Mutating a minibinder against oligoribonuclease

The target was oligoribonuclease: MNPKRKKTNLVWIDLEMTGLDPETCTILEICIVITNSNLEVVAMGPSITVHHSEKVLRSMEPWSRLHHEKSGLTEECRVSRVSLKKAEEMALKFVKTYCTVKSTPLCGNSIWQDRRFLAKYMPKLESYLHYRIIDVSSVKELVSRWYPARYKMPSTKNQSHRAAEDILESIEELKYYRSKVFTSAGRRSVNMHTGEPVPK

The starting binder was: MTLEERLEALVYYVDEHDSDDARRQAAEVQKRLTNDELVDVLRFAVNQGSREAMKLYPRAIDRIFRRRLNRELGLPDQ

Predicted starting complex, target first:
């Protein structure tokens, strides 16, 4: 039994893609962060950039092409020695270290979109996760509808958006909403050493 | 106070008191850390809400990963 593996951990994934449609687009970068149930980072995997041919890189949708060239991601993919298959193997090994099979929901912002790409391109990783998601964008939409503007997450001006930093921002965003709009009354205690919920 | 606790306080102090002296002191402490110690300190600071650590932690992870991958492939360290 792997002592780091817990069924209460959360898997946070962010992908960078060549566009929005998984039928015509592919994965350029994957990063994974593991948190406990209290949203504290337990581990962070490396940002894995996937090698693609010039044909693939030149065919990406216009705003993706501009964005990824500006961030340096396109060049990283050009020179990467990591295939999609290898990237999946590395990502799955990392997740298995911290999460039990089919117990861990997939977390992120608009994460349903990332899941479509995972289902097509990384099906072993996708099927290892629980079918449920925790989508921070859903919480954001509810807050915007139910609360005044002062409850919106304060904007940051970080100009270097890549998968790893985007994940950490998503975790901070969910923590923000927890502190602002989820009542503290009735909230579970969390074991500070394990990060697991304490039964009440 | 453990080394880790002192380093966490330094990272937190730099975030709150962004000055040349504080940055210089933090840089000197960071030079004394092993890669694993640096990753642990940065992870703790991220969990405490440090915005600077949120930038540095991914970079530290990627640097360690790149060195490991290069060794497995027989490439020069970068």

All structures and binding effects described here were inferred by computation, not observed in experiments.

With N47→Q/F65→N, the binder was predicted to grip the target far more loosely than the starting design, which served as the reference. The binder's N47, on helix 3, had rested against target E40 and V41 and hydrogen-bonded to the V41 backbone, while its F65, on helix 4, had covered target P46 and M90. The mutant could not be placed reliably on the target. Glutamine may have overreached the backbone bond, and asparagine was probably a poor substitute for a nonpolar ring. Neither mutation was kept.

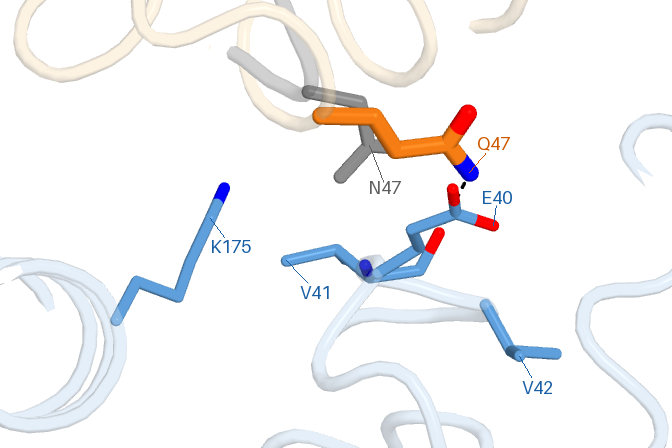
N47→Q beside target E40, V41, V42 and K175, with the old side chain in gray, the new one in orange and target residues in blue. Each close-up shows one of several predicted models, with close polar atoms joined by dashes; a bond that most other predictions lack is treated as absent in the text.

Following K55→G/L75→D, predicted affinity fell sharply, and the pair was dropped. Binder K55 had only grazed target E165, and L75, in a binder loop, had leaned on target R81. An aspartate near an arginine might look attractive, but no dependable binding arrangement emerged. Removing the leucine may have cost nonpolar contact, and glycine may have loosened helix 4.

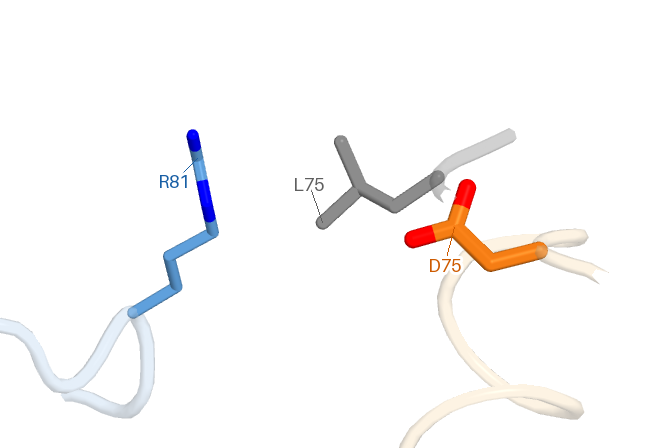
L75→D near target R81, overlaid on the reference pose.

According to the structural model, R59→Y/D62→A greatly decreased binding, so the reference stood. Binder R59 had made no lasting contact with the target, whereas D62, also on helix 4, had hydrogen-bonded to the backbone of target S47. An alanine side chain cannot form that bond, which made it the more obvious suspect, although the mutant's position was too uncertain to tell.

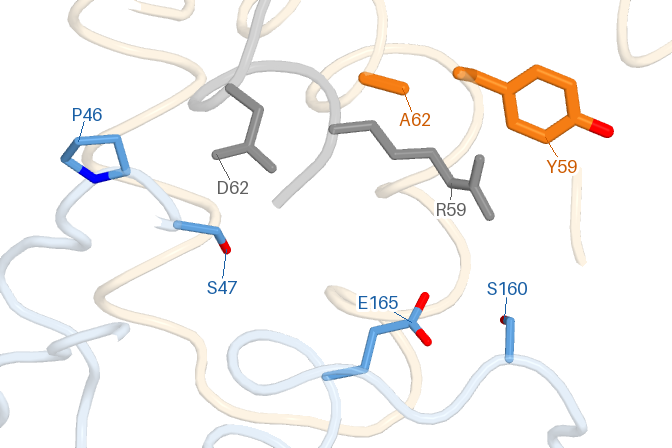
R59→Y/D62→A with target P46, S47, S160 and E165, overlaid on the reference pose.

With V46→A/D62→V, binding was expected to be much poorer, and the mutant was set aside. Binder V46, on helix 3, had just brushed target V41, L168 and E172. No trustworthy complex was obtained, but valine at binder position 62 offered no polar group for the target's S47 backbone, and its branched shape tends to suit helices poorly.

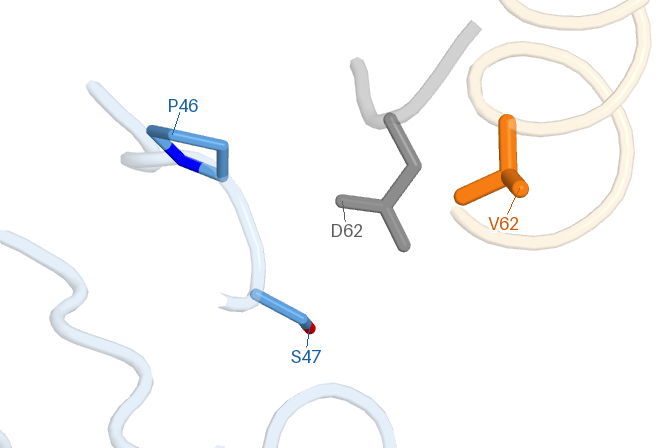
D62→V beside target P46 and S47, overlaid on the reference pose.

Modelled binding strength for R43→A/F65→Y seemed lower than for the reference, which stayed in place. Binder R43, on helix 3, had lain along target V41 and V42, a reminder that arginine's long stem can serve as a nonpolar surface. Alanine made no steady contact there. The new tyrosine still met target P46 but not M90, and binder L73 lost touch with target R81. Either mutation could have accounted for the decline.

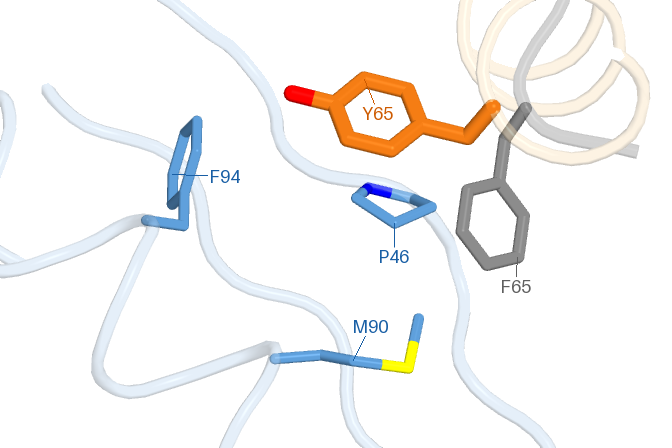
F65→Y with target P46, M90 and F94.

The predicted outcome for N47→L/K55→R, compared with the reference, was a heavy loss, and neither change was retained. Leucine is close to asparagine in size but lacks the amide that had bonded to the backbone of target V41. That seemed a likelier cause than exchanging positive residues at the binder's peripheral position 55, though there was no reliable complex to check.

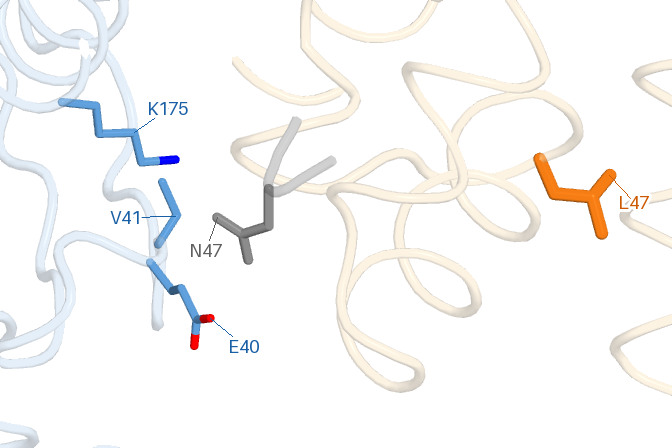
N47→L near target E40, V41 and K175, overlaid on the reference pose.

Once N47→Y/R51→Q was made, the binder was predicted to hold the target much more weakly, leaving the reference unchanged. Binder R51, on helix 4, had formed a salt bridge with target E169, which neutral glutamine could not reproduce. Tyrosine put a bulky ring where a small amide had fitted against target E40 and V41. Either might explain why the mutant found no convincing placement.

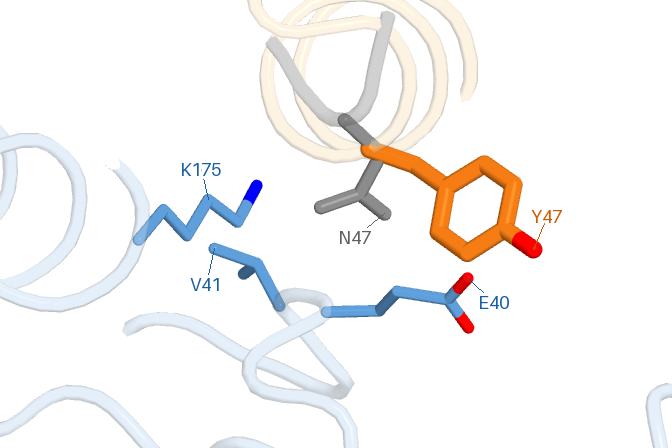
N47→Y near target E40, V41 and K175, overlaid on the reference pose.

Computed affinity increased following N35→D/D62→N, and this mutant became the reference. Binder position 35 had no steady target contact before or after. At position 62, asparagine preserved the bond to the backbone of target S47 and also hydrogen-bonded to that serine's side chain. Unlike aspartate, an amide can donate hydrogen bonds as well as accept them, which plausibly helped, though a contribution from N35→D could not be excluded.

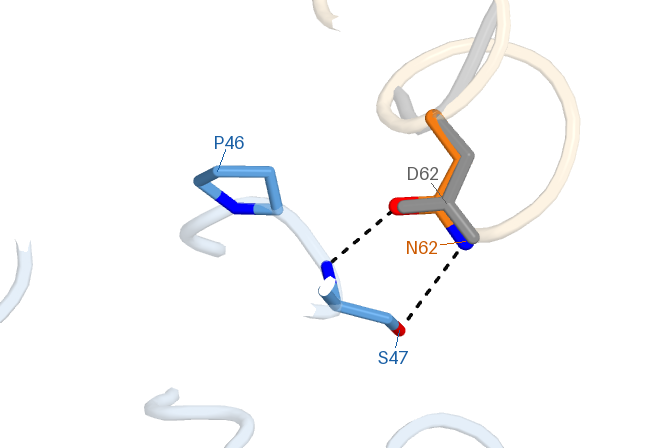
D62→N beside target P46 and S47.

In the structural model, V46→A/N47→S strongly reduced binding relative to the new reference and was discarded. Both binder side chains shrank beside target V41, and the mutant had no well-defined place on the target. Serine can form hydrogen bonds, but it may have been too short to reach the backbone as asparagine had.

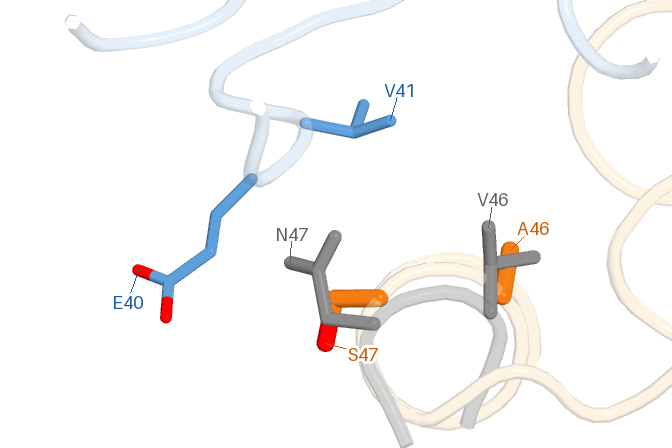
V46→A/N47→S with target E40 and V41, overlaid on the reference pose.

With R43→S/N62→L, binding was expected to be far poorer, so the reference held. The mutant's contacts could not be established. Serine presumably lacked the length to cover target V41 and V42, while leucine's side chain could not replace the hydrogen bonds to target S47.

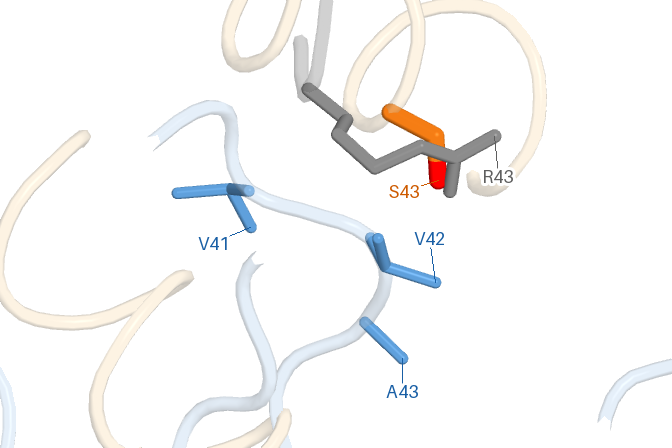
R43→S near target V41, V42 and A43, overlaid on the reference pose.

Predicted binding strength for N47→D/R51→V appeared far below that of the reference, and the pair was not kept. Aspartate has nearly the shape of asparagine, but it could not donate a hydrogen bond to the target's V41 backbone and would have brought negative charge near target E40. Valine removed the charge that had paired with target E169. Without a credible bound structure, both explanations remained inferences.

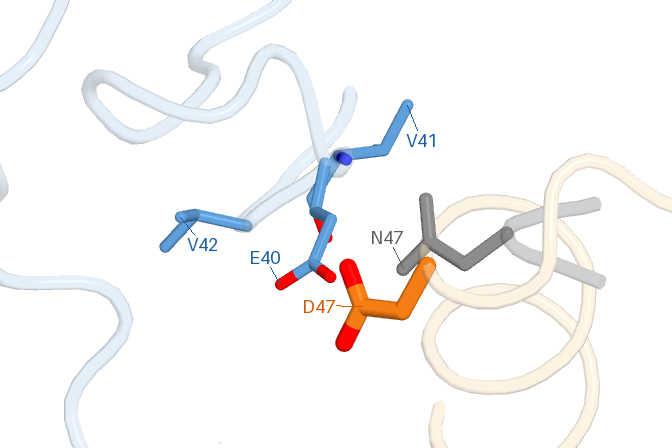
N47→D near target E40, V41 and V42, overlaid on the reference pose.

For L3→D/E4→M, the computed outcome was a large gain, and this mutant, still carrying N35→D/D62→N, became the reference. Both positions lay on the binder's helix 1, and neither touched the target consistently before or after, so the contacts did not explain the result. Aspartate often stabilizes the start of a helix, which made an effect on the binder's own fold one possibility.

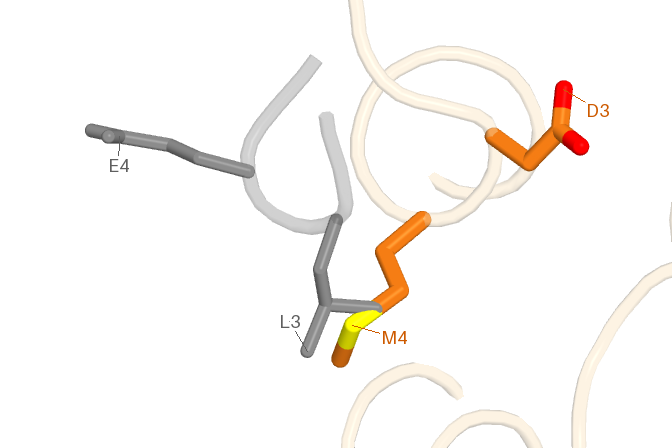
L3→D/E4→M, with the old binder overlaid on the new pose and no target residue close enough to draw.

Once E8→L/F44→Y was made, the binder was predicted to grip about as tightly as the reference, and the mutations were not adopted. Neither binder position 8, on helix 1, nor 44, on helix 3, steadily engaged the target in either form. Elsewhere, binder R66 gained a salt bridge with target E76 but also approached the positive target R162, effects that may have offset each other.

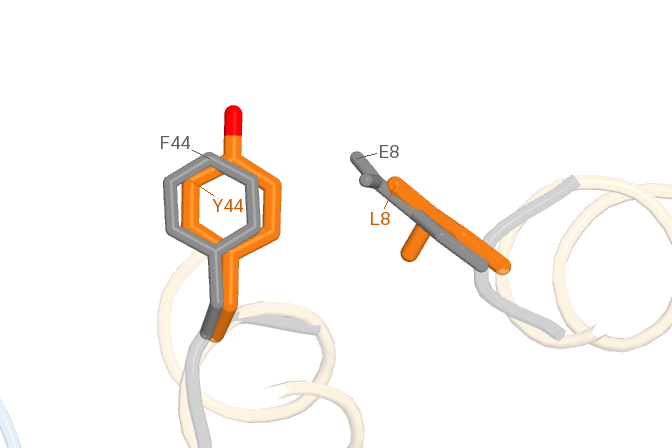
E8→L/F44→Y, with no target residue close enough to draw.

Following N47→M/N62→Y, modelled affinity dropped steeply, and the reference was retained. The binder's small amides at these sites had hydrogen-bonded to target V41 and S47. Their larger replacements probably could not fit against the target backbone in the same way, although the mutant's placement was unresolved.

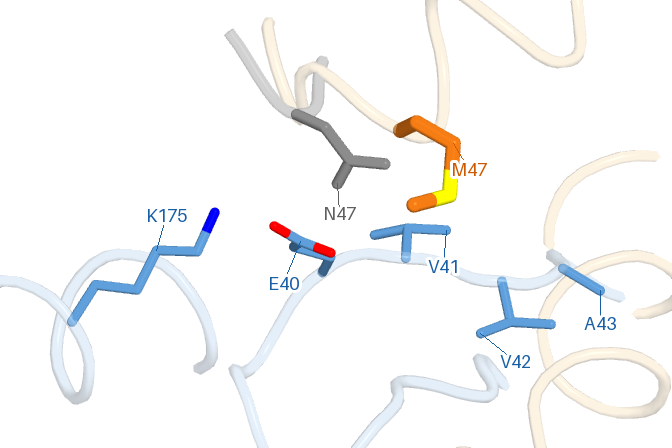
N47→M with target E40, V41, V42, A43 and K175, overlaid on the reference pose.

According to the structural model, R43→I/P58→V greatly weakened binding, and it was not carried forward. Isoleucine maintained contact with target V41 and V42. Binder P58, on helix 4, had nestled among target M44, A164 and L168, and valine no longer reached L168. Binder M54 also lost target E172, binder Y57 lost target V41, and binder N62 lost its bond to the target's S47 side chain. This suggested that helix 4 had shifted, though neither mutation was tested alone.

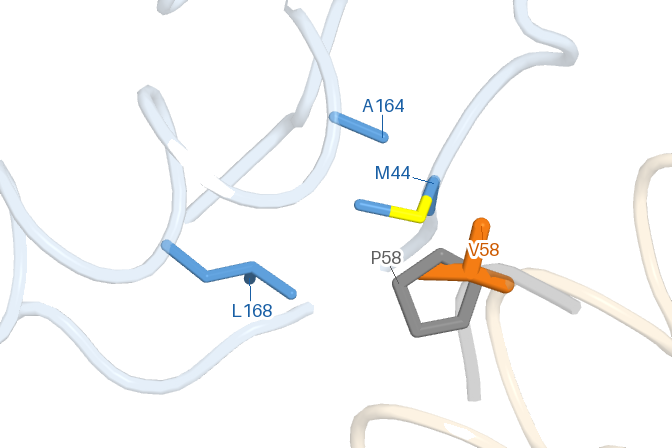
P58→V among target M44, A164 and L168.

The best design overall carried L3→D/E4→M/N35→D/D62→N and was predicted to bind far better than the start, with a confidently modelled interface: MTDMERLEALVYYVDEHDSDDARRQAAEVQKRLTDDELVDVLRFAVNQGSREAMKLYPRAINRIFRRRLNRELGLPDQ

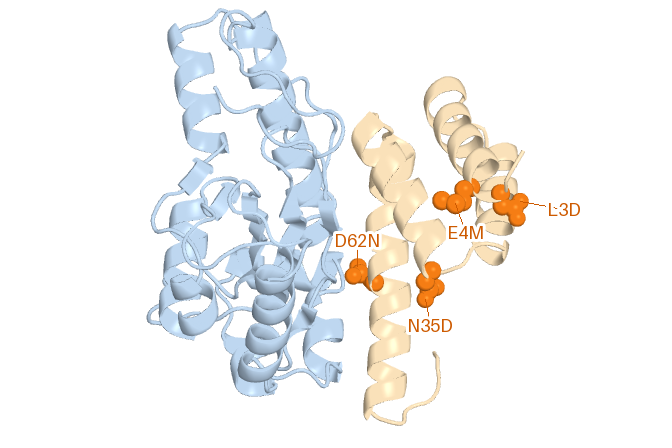
The final complex, with the target in pale blue, the binder in pale orange and the side chains changed by L3→D/E4→M/N35→D/D62→N as orange spheres.

Taken together, the predictions favored a binder that met this target through helices 3 and 4, with small amides facing exposed backbone: N47 at target V41, and N62 at target S47. Around these, they favored a long side chain at binder position 43 over target V41 and V42, a positive residue at 51 opposite target E169, compact proline at 58 against target M44, A164 and L168, and phenylalanine at 65 over target P46 and M90. Binder M54, Y57, I61 and L73 supplied further packing but were never mutated, and binder L75 joined L73 against target R81. Away from the interface, the binder's D3 and M4 were strongly favored as a pair.

Because mutations came in pairs, the preferences at individual positions remained inferences. The predictions argued most consistently against replacing binder N47, whether with something longer, shorter, nonpolar or charged, and against nonpolar or aromatic residues at binder position 62. More tentatively, they favored leaving the packing at binder positions 43, 58, 65 and 75 intact and keeping glycine out of helix 4.